# Mutations in a minibinder against a Brevibacterium phosphatase

The target is a protein-tyrosine-phosphatase from Brevibacterium.

Target sequence: MPDSFTVLNVCTGNLCRSPLAASVLAQRFADISEIRLHSAGTRAALGRPVPGEAREVAGFMGAIDIRTHRARQVSEEMLSGADVVLAMTREHRRVLVELNPRVVRRAFTIRELASLAALTTDEEIIRQGALPTADRVTRLRAAVEAAARRRSHRRSQDRPADDVIDPFGCDREIYALAALQLAPAIEGVAVLFQRALNLGDGR

Starting binder sequence: RRRRDDDDDERRRIRRAITKRFIRNTRRLLKKFLGLDVDDDDDDDRDSLRKELQKMVKNSPEKRRKVLRLIKEEIEEFLDDL

The predicted pose of the binder on its target:
């Protein structure tokens, strides 16, 4: 079996934020079979589908149709299988690291990873293993490691902006606010991955 | 070795690409999901968007204004960081 690069998105209920992020990223990388996108919840509303407002927002963000998504509970095994864990809040990240401490270096809030990605250069990704001969998964892992090494370079005032508001049960405006917080984070992460996929081909 | 100036230029290029997509998607979301009178043109003009955000809050019914101010602040904070 070919190796894969697994991205696990996590929020509380696994109804709105994490399936939205997973679905938008999955659509962005639909032609890259090595990338596997999943989502789960820290206190999942087990088996429930994505609510209508979140489905509408997902459509505006270019997501794959998420009607088949059913909420599921995060486990230690899901965390162990993830190459990167994208939490929707700092509290989510804390809970996930407590559940499986082995993910401490590869667990981020999605907004945190996007900000680290903006600080990370192509040369740093190459140094972590994105060589011309490296396969896609090796390159993607190199990008995550390069971004992780930038943690010490974030300003402390940026950390309150790491959270994505929980829109479940709220008015449409709160779903829009959550989308506005998520969209640039998703794009930043997507650009990081795309850079990794393209870098080893430099001539 | 790359110089600090080259690293800063690379970071600015990345931020510009992200900003362009953000502005486009924001206009579509405000207009089509929230039903607000915002141009959904694929325009990355920050000043135009800022003016439309001010009109969005001003022209909305009182009961929506608090939430729309939060949306405006989030958009402006993102634009100011980039």
């Amino acid at each position: 079996m070919p190796d894969s690069f697994t991205v696990l998105n996590v929020c509380t209920g696994n109804l709105c934020r994490s399936p939205l992020a997973a679905s938008v990223l999955a659509q962005r990388f639909a032609d890259i079979s090595e990338i596997r996108l999943h989502s789960a919840g820290t206190r999942a509303a087990l088996g429930r589908p994505v609510p209508g407002e979140a489905r509408e927002v997902a459509g505006f963000m270019g997501a794959i149709d998420i009607r088949t998504h059913r909420a599921r509970q995060v486990s230690e095994e899901m965390l162990s299988g993830a190459d990167v864990v994208l939490a929707m809040t700092r509290e989510h990240r804390r809970v996930l690291v407590e559940l499986n401490p082995r993910v401490v270096r590869r667990a981020f809030t999605i907004r945190e990873l996007a900000s680290l990605a903006a600080l990370t250069t192509d040369e740093e990704i190459i140094r972590q293993g994105a060589l011309p001969t490296a396969d896609r998964v090796t390159r993607l892992r190199a990008a995550v490691e390069a971004a992780a090494r930038r943690r010490s370079h974030r300003r402390s005032q940026d950390r309150p902006a790491d959270d994505v508001i929980d829109p479940f049960g709220c008015d449409r405006e709160i779903y829009a606010l959550a989308a506005l917080q998520l969209a640039p984070a998703i794009e930043g992460v997507a650009v990081l991955f795309q850079r990794a996929l393209n870098l080893g081909d430099g001539r | 070795r790359r110089r600090r100036d080259d690293d800063d230029d690379e970071r600015r290029r990345i931020r510009r690409a992200i900003t362009k997509r953000f502005i486009r998607n924001t206009r579509r979301l405000l207009k089509k999901f929230l039903g607000l009178d915002v141009d959904d043109d694929d325009d990355d003009d920050r000043d135009s968007l800022r003016k439309e955000l001010q009109k969005m809050v001003k022209n909305s019914p009182e009961k929506r204004r608090k939430v729309l101010r939060l949306i405006k602040e989030e958009i402006e904070e993102f634009l100011d960081d980039l």

Every structure and binding outcome here comes from a computed prediction, not a measurement.

## The binder's C-terminal end and the salt bridges

With isoleucine in place of Asp81, the binder is predicted to grip the target better. The position lies at the end of helix 3, and neither side chain keeps a steady contact with the target. Elsewhere, binder Leu70 and Ile71 gain contacts with target Leu177 and Leu180, respectively. Binder Asp7 and Glu10 leave target Thr121, and Asp7 no longer sits near the like charge of target Glu123. The benefit of trading a charge for a nonpolar group therefore seems indirect. This design becomes the parent sequence.

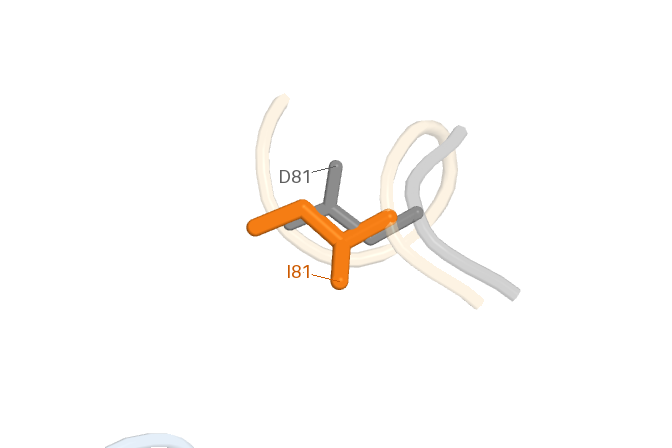
Isoleucine (orange) in place of Asp81 (gray), with the old binder laid onto the new pose and no target residue (blue in close-ups) near enough to draw. In every panel, a dashed line is a polar contact in that particular model; a bond that most other predictions lack is treated as absent in the text.

Arginine in place of Ile18, together with arginine in place of Lys63, probably makes no difference to predicted binding. In helix 1, Ile18 rests against target Glu187. Arg18 adds a salt bridge there but comes near the positive target Arg28. Binder Arg21 loses those same interactions, so one arginine appears simply to take over from another. Position 63 has no lasting target contact in either form. Neither mutation is kept.

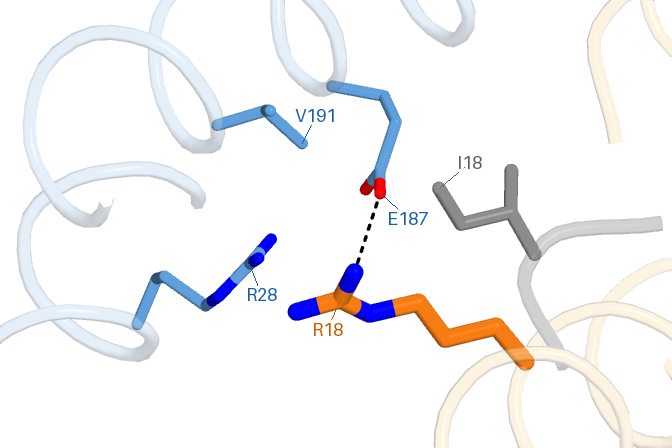
Arginine in place of Ile18, with target Arg28, Glu187 and Val191.

Swapped into the parent sequence, glutamine in place of Glu74 greatly impairs predicted binding. Glu74, in helix 3, forms a salt bridge with target Arg111, hydrogen-bonds to target Gln181 and lies against target Leu177. Glutamine has a similar shape but no charge, which points to the salt bridge as the important loss. This design cannot be placed reliably on the target, so its contacts are unknown. Glu74 stays.

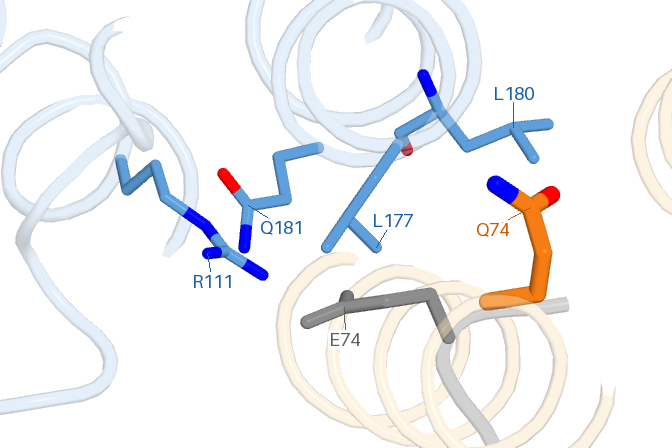
Glutamine in place of Glu74, laid onto the earlier design's pose, with target Arg111, Leu177, Leu180 and Gln181.

## Helix 1 around target Phe60 and Arg172

On this prediction, histidine in place of Lys32 would make binding weaker. Both side chains lie against target Phe60, while binder Ile18 loses touch with target Glu187. Lysine's long, flexible chain may suit the aromatic surface better than a short ring, though the contacts do not clearly explain the drop. The parent sequence is unchanged.

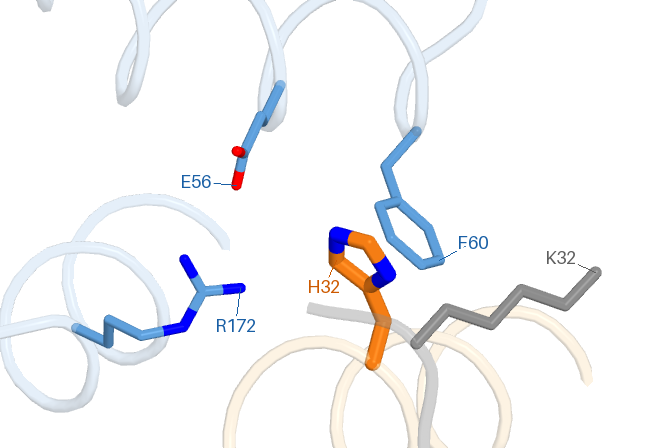
Histidine in place of Lys32, with target Glu56, Phe60 and Arg172.

With methionine in place of Leu29, the binder is expected to hold the target about as well as before. Leu29 spans target Phe60, Ala176 and Leu180. Methionine keeps Phe60 and Ala176 but gives up Leu180, and the salt bridge from binder Arg21 to target Glu187 disappears. This nonpolar patch seems to tolerate another hydrophobic side chain of similar size. Leu29 is retained.

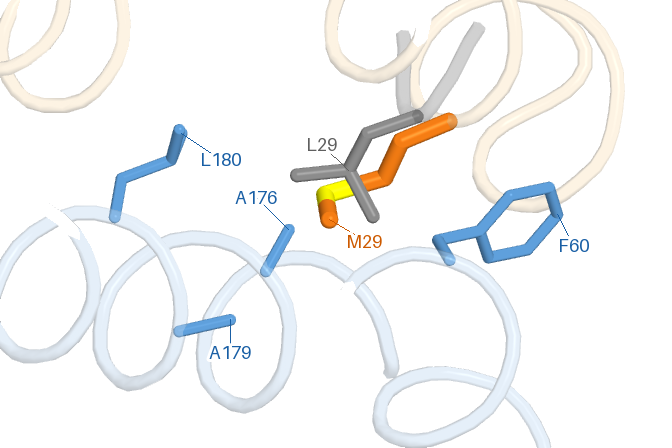
Methionine in place of Leu29, with target Phe60, Ala176, Ala179 and Leu180.

Arginine in place of Ile18, combined with histidine in place of Lys32, probably impairs binding as modelled. Arg18 only grazes target Glu187, and binder Arg21 loses its salt bridge there. His32 stays against target Phe60, hydrogen-bonds to target Glu56 and makes a backbone hydrogen bond to target Arg172, which binder Leu34 no longer touches. The new hydrogen bonds evidently do not rescue the histidine, and both mutations are dropped.

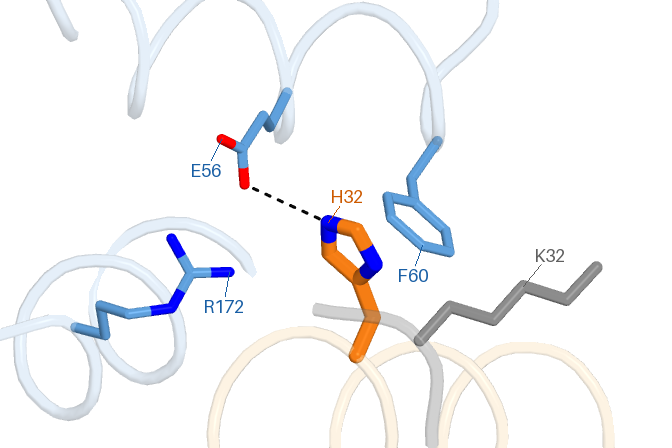
Histidine in place of Lys32, beside target Glu56, Phe60 and Arg172.

Introduced together, histidine in place of Lys32 and isoleucine in place of Val67 sharply reduce predicted binding. Position 32 exchanges its contact with target Phe60 for a hydrogen bond to target Glu56. In helix 3, Val67 touches only target Glu173, whereas Ile67 also reaches Ile174 and Leu177. Binder Phe33 and Leu34 lose target Ala176 and Arg172, respectively. Looser packing along helix 1 may outweigh the extra reach of Ile67. Neither mutation carries forward.

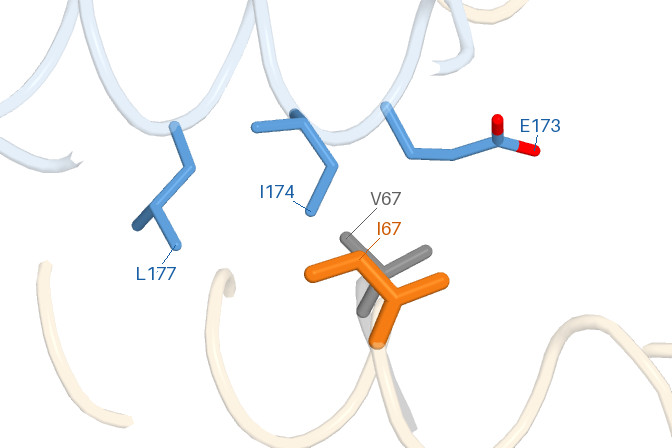
Isoleucine in place of Val67, with target Glu173, Ile174 and Leu177.

By the computed result, phenylalanine in place of Leu34 and glutamate in place of Asp43 would make binding much weaker. Leu34 fits against target Arg172, Glu173 and Ala176, but Phe34 keeps only Glu173. Its neighbour Phe33 loses its backbone hydrogen bond to target Arg172 and its contact with target Tyr175. Position 43 lies in a loop and has no steady target contact before or after, so the bulky ring is the likelier cause, though this pair cannot establish that. The design is set aside.

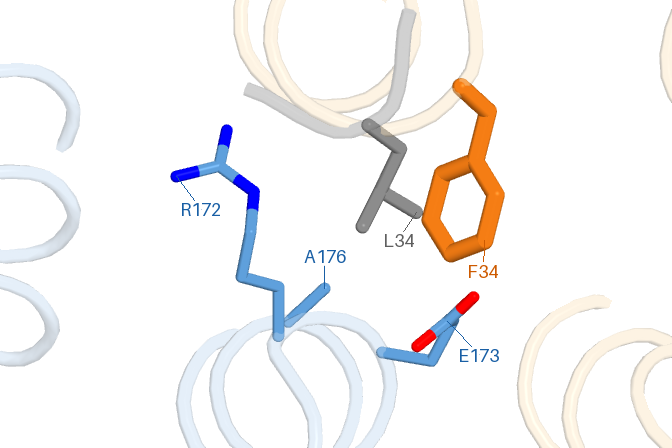
Phenylalanine in place of Leu34, with target Arg172, Glu173 and Ala176.

With histidine in place of Arg21 and tryptophan in place of Phe33, the modelled grip on the target is far worse. His21 gives up the salt bridge to target Glu187 and finds no steady partner. Phe33 nestles among target Glu53, Glu56, Val57, Phe60, Arg172, Tyr175 and Ala176. Trp33 keeps most of these and hydrogen-bonds to Glu56, but it loses Ala176, and the binder shifts on the target. An oversized ring, the missing salt bridge or both could be responsible. The parent sequence stands.

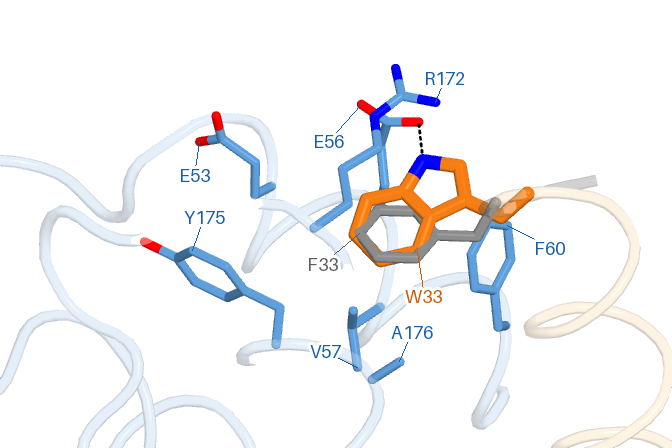
Tryptophan in place of Phe33, among target Glu53, Glu56, Val57, Phe60, Arg172, Tyr175 and Ala176.

## Along the target from Asp171 to Glu187

Serine in place of Asn25, with leucine in place of Ile75, is expected to impair binding. In helix 1, Asn25 only brushes target Phe60, while Ser25 hydrogen-bonds to its backbone. In helix 3, Leu75 meets target Leu180 as isoleucine does, but binder Ile71 loses its own contact with Leu180. Poorer nonpolar packing may cost more than the hydrogen bond supplies. Neither mutation is adopted.

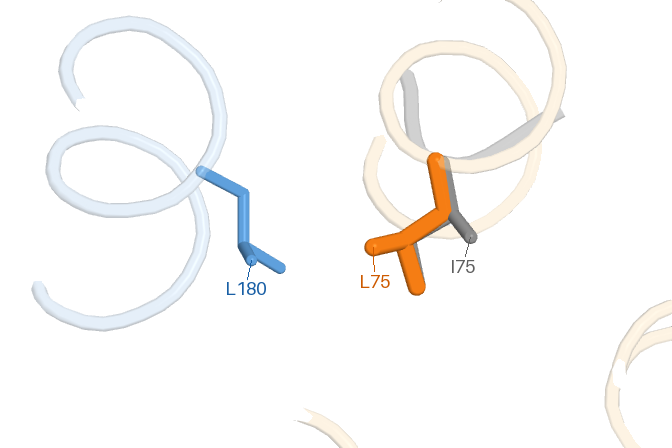
Leucine in place of Ile75, with target Leu180.

Placed in the parent sequence, tyrosine in place of Val67 and leucine in place of Phe78 leave predicted binding about the same. Tyr67 keeps valine's contact with target Glu173, extends to target Ile174 and hydrogen-bonds to target Asp171. Leu78 covers target Pro184, as phenylalanine does. Binder Phe22 and Thr26 gain nonpolar contacts while Leu70 and Ile71 give some up, so gains and losses may cancel. The pair is not carried forward.

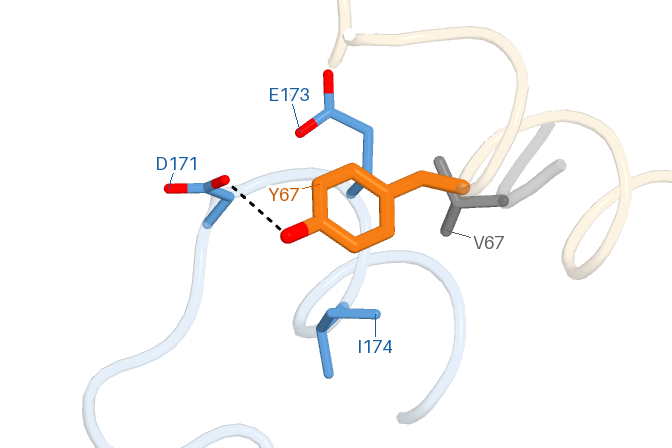
Tyrosine in place of Val67, with target Asp171, Glu173 and Ile174.

On this prediction, phenylalanine in place of Leu34 alone would make binding much weaker. The ring touches target Glu173 and Ala176 but loses Arg172. Once again, binder Phe33 parts from target Tyr175 and loses its backbone hydrogen bond to target Arg172. Phe34 is thus enough for a large loss without the loop mutation, probably because it unseats its neighbour. Leu34 stays.

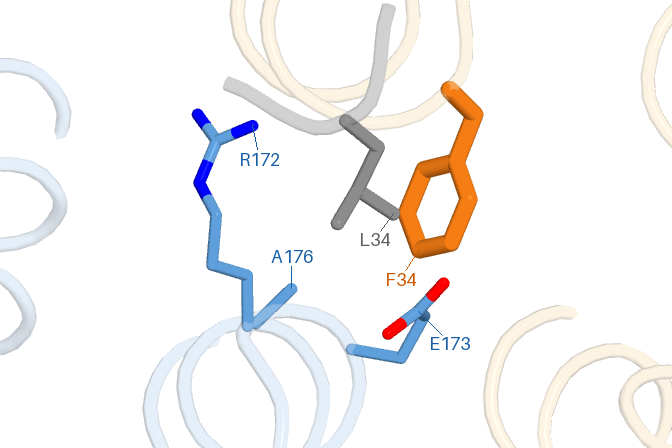
Phenylalanine in place of Leu34, beside target Arg172, Glu173 and Ala176.

With arginine in place of Ile18 as its only mutation, the binder has about the same predicted grip. Arg18 again adds a salt bridge to the existing contact with target Glu187 and approaches target Arg28, while binder Arg21 loses its bridge. This supports the idea that the binder's arginines compete for the same carboxylate. Ile18 remains.

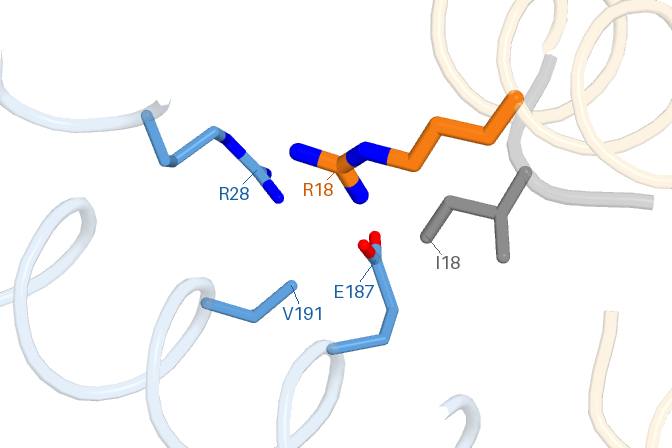
Arginine in place of Ile18, near target Arg28, Glu187 and Val191.

Leucine in place of Ile75, by itself, is predicted to impair binding severely. Both isomers touch target Leu180, and binder Phe22 even gains a contact with target Pro184, so the contacts do not explain the loss. Isoleucine's branching near the backbone may give a better fit. The drop is larger than in the design that also carries Ser25, suggesting that serine partly offsets it there. Ile75 is kept.

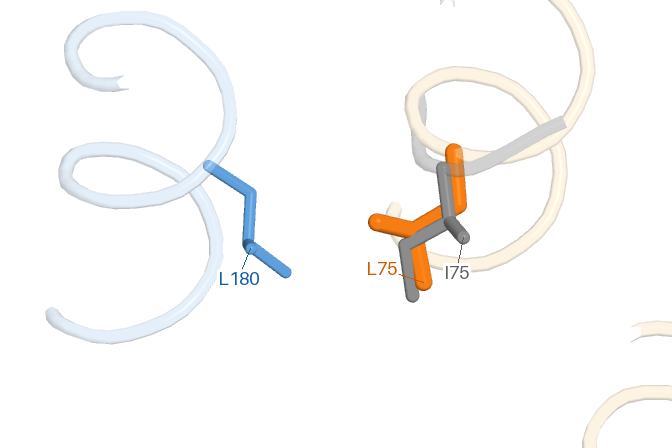
Leucine in place of Ile75, beside target Leu180.

## Helix 3 beside target Leu177 and Gln181

Swapped into the parent sequence, methionine in place of Glu74 greatly weakens computed binding. Met74 still lies against target Leu177 and Gln181, but the salt bridge to target Arg111 and the hydrogen bond to Gln181 are gone. Binder Leu70 also leaves Leu177. Since glutamine and methionine both fare poorly, the negative charge is probably what this position needs. The mutation is discarded.

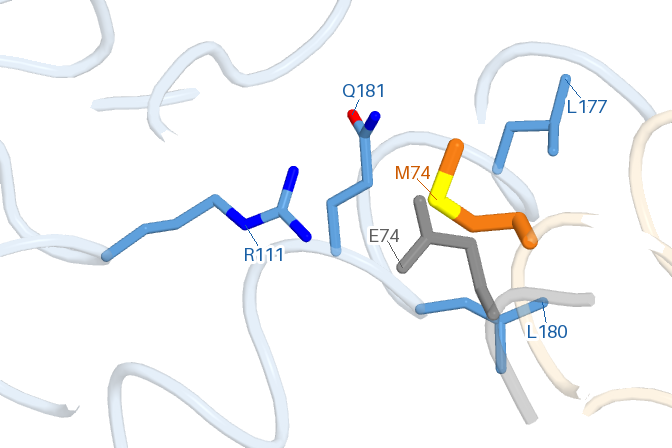
Methionine in place of Glu74, with target Arg111, Leu177, Leu180 and Gln181.

According to the prediction, aspartate in place of Leu70 and alanine in place of Glu77 would make binding stronger. Asp70 touches target Leu177 as leucine does, and position 77 has no stable target contact either way. Binder Arg11 gains a salt bridge to target Asp122, while binder Glu74 loses contact with Leu177. The pair moves a negative charge along helix 3, and alanine generally favors a helix, but the local contacts do not explain the gain and neither mutation can be credited alone. This design becomes the parent sequence.

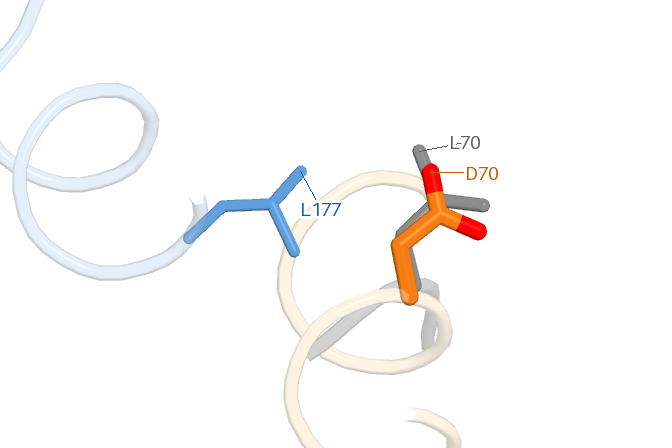
Aspartate in place of Leu70, with target Leu177.

## The interface as a whole

The best design overall carries aspartate in place of Leu70, alanine in place of Glu77 and isoleucine in place of Asp81. It is predicted to bind far better than the starting binder, and its interface is modelled with confidence.

Final binder sequence: RRRRDDDDDERRRIRRAITKRFIRNTRRLLKKFLGLDVDDDDDDDRDSLRKELQKMVKNSPEKRRKVLRDIKEEIEAFLDIL

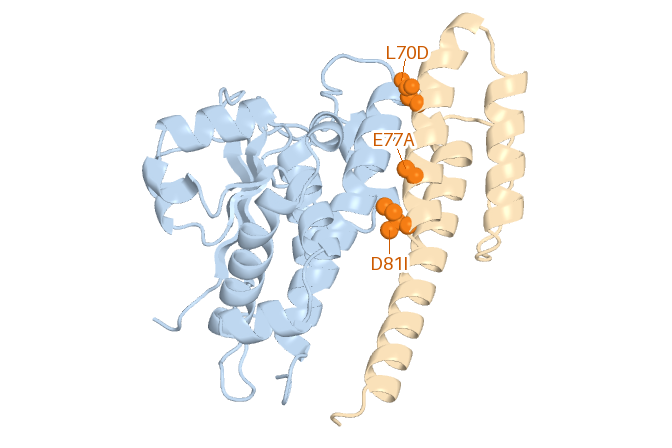
The whole final complex, with the target pale blue, the binder pale orange and the side chains that differ from the start as orange spheres.

In binder helix 1, the predictions favor a closely fitted cluster against target Phe60, Arg172 and Ala176. It calls for phenylalanine at 33, with its backbone hydrogen bond to Arg172 intact, leucine at 34, lysine at 32, and leucine or methionine at 29. An arginine at 21 pairs with target Glu187, and a second at 18 adds no predicted benefit.

In binder helix 3, they favor glutamate at 74 facing target Arg111 and Gln181, and isoleucine at 75 against target Leu180. Binder Ile71 and Phe78 extend the nonpolar face, and binder Arg64 pairs with target Glu173, though none of these is tested alone. The predicted gains come from the margins, with isoleucine at 81 and the combination of aspartate at 70 and alanine at 77.

The predictions argue against an uncharged residue at binder position 74, phenylalanine at 34, histidine at 32 and leucine at 75, as well as tryptophan at 33 paired with histidine at 21. Extra bulk or a new hydrogen bond does not by itself signal an improvement. They favor preserving the central fit and charge pairing while varying the residues around them.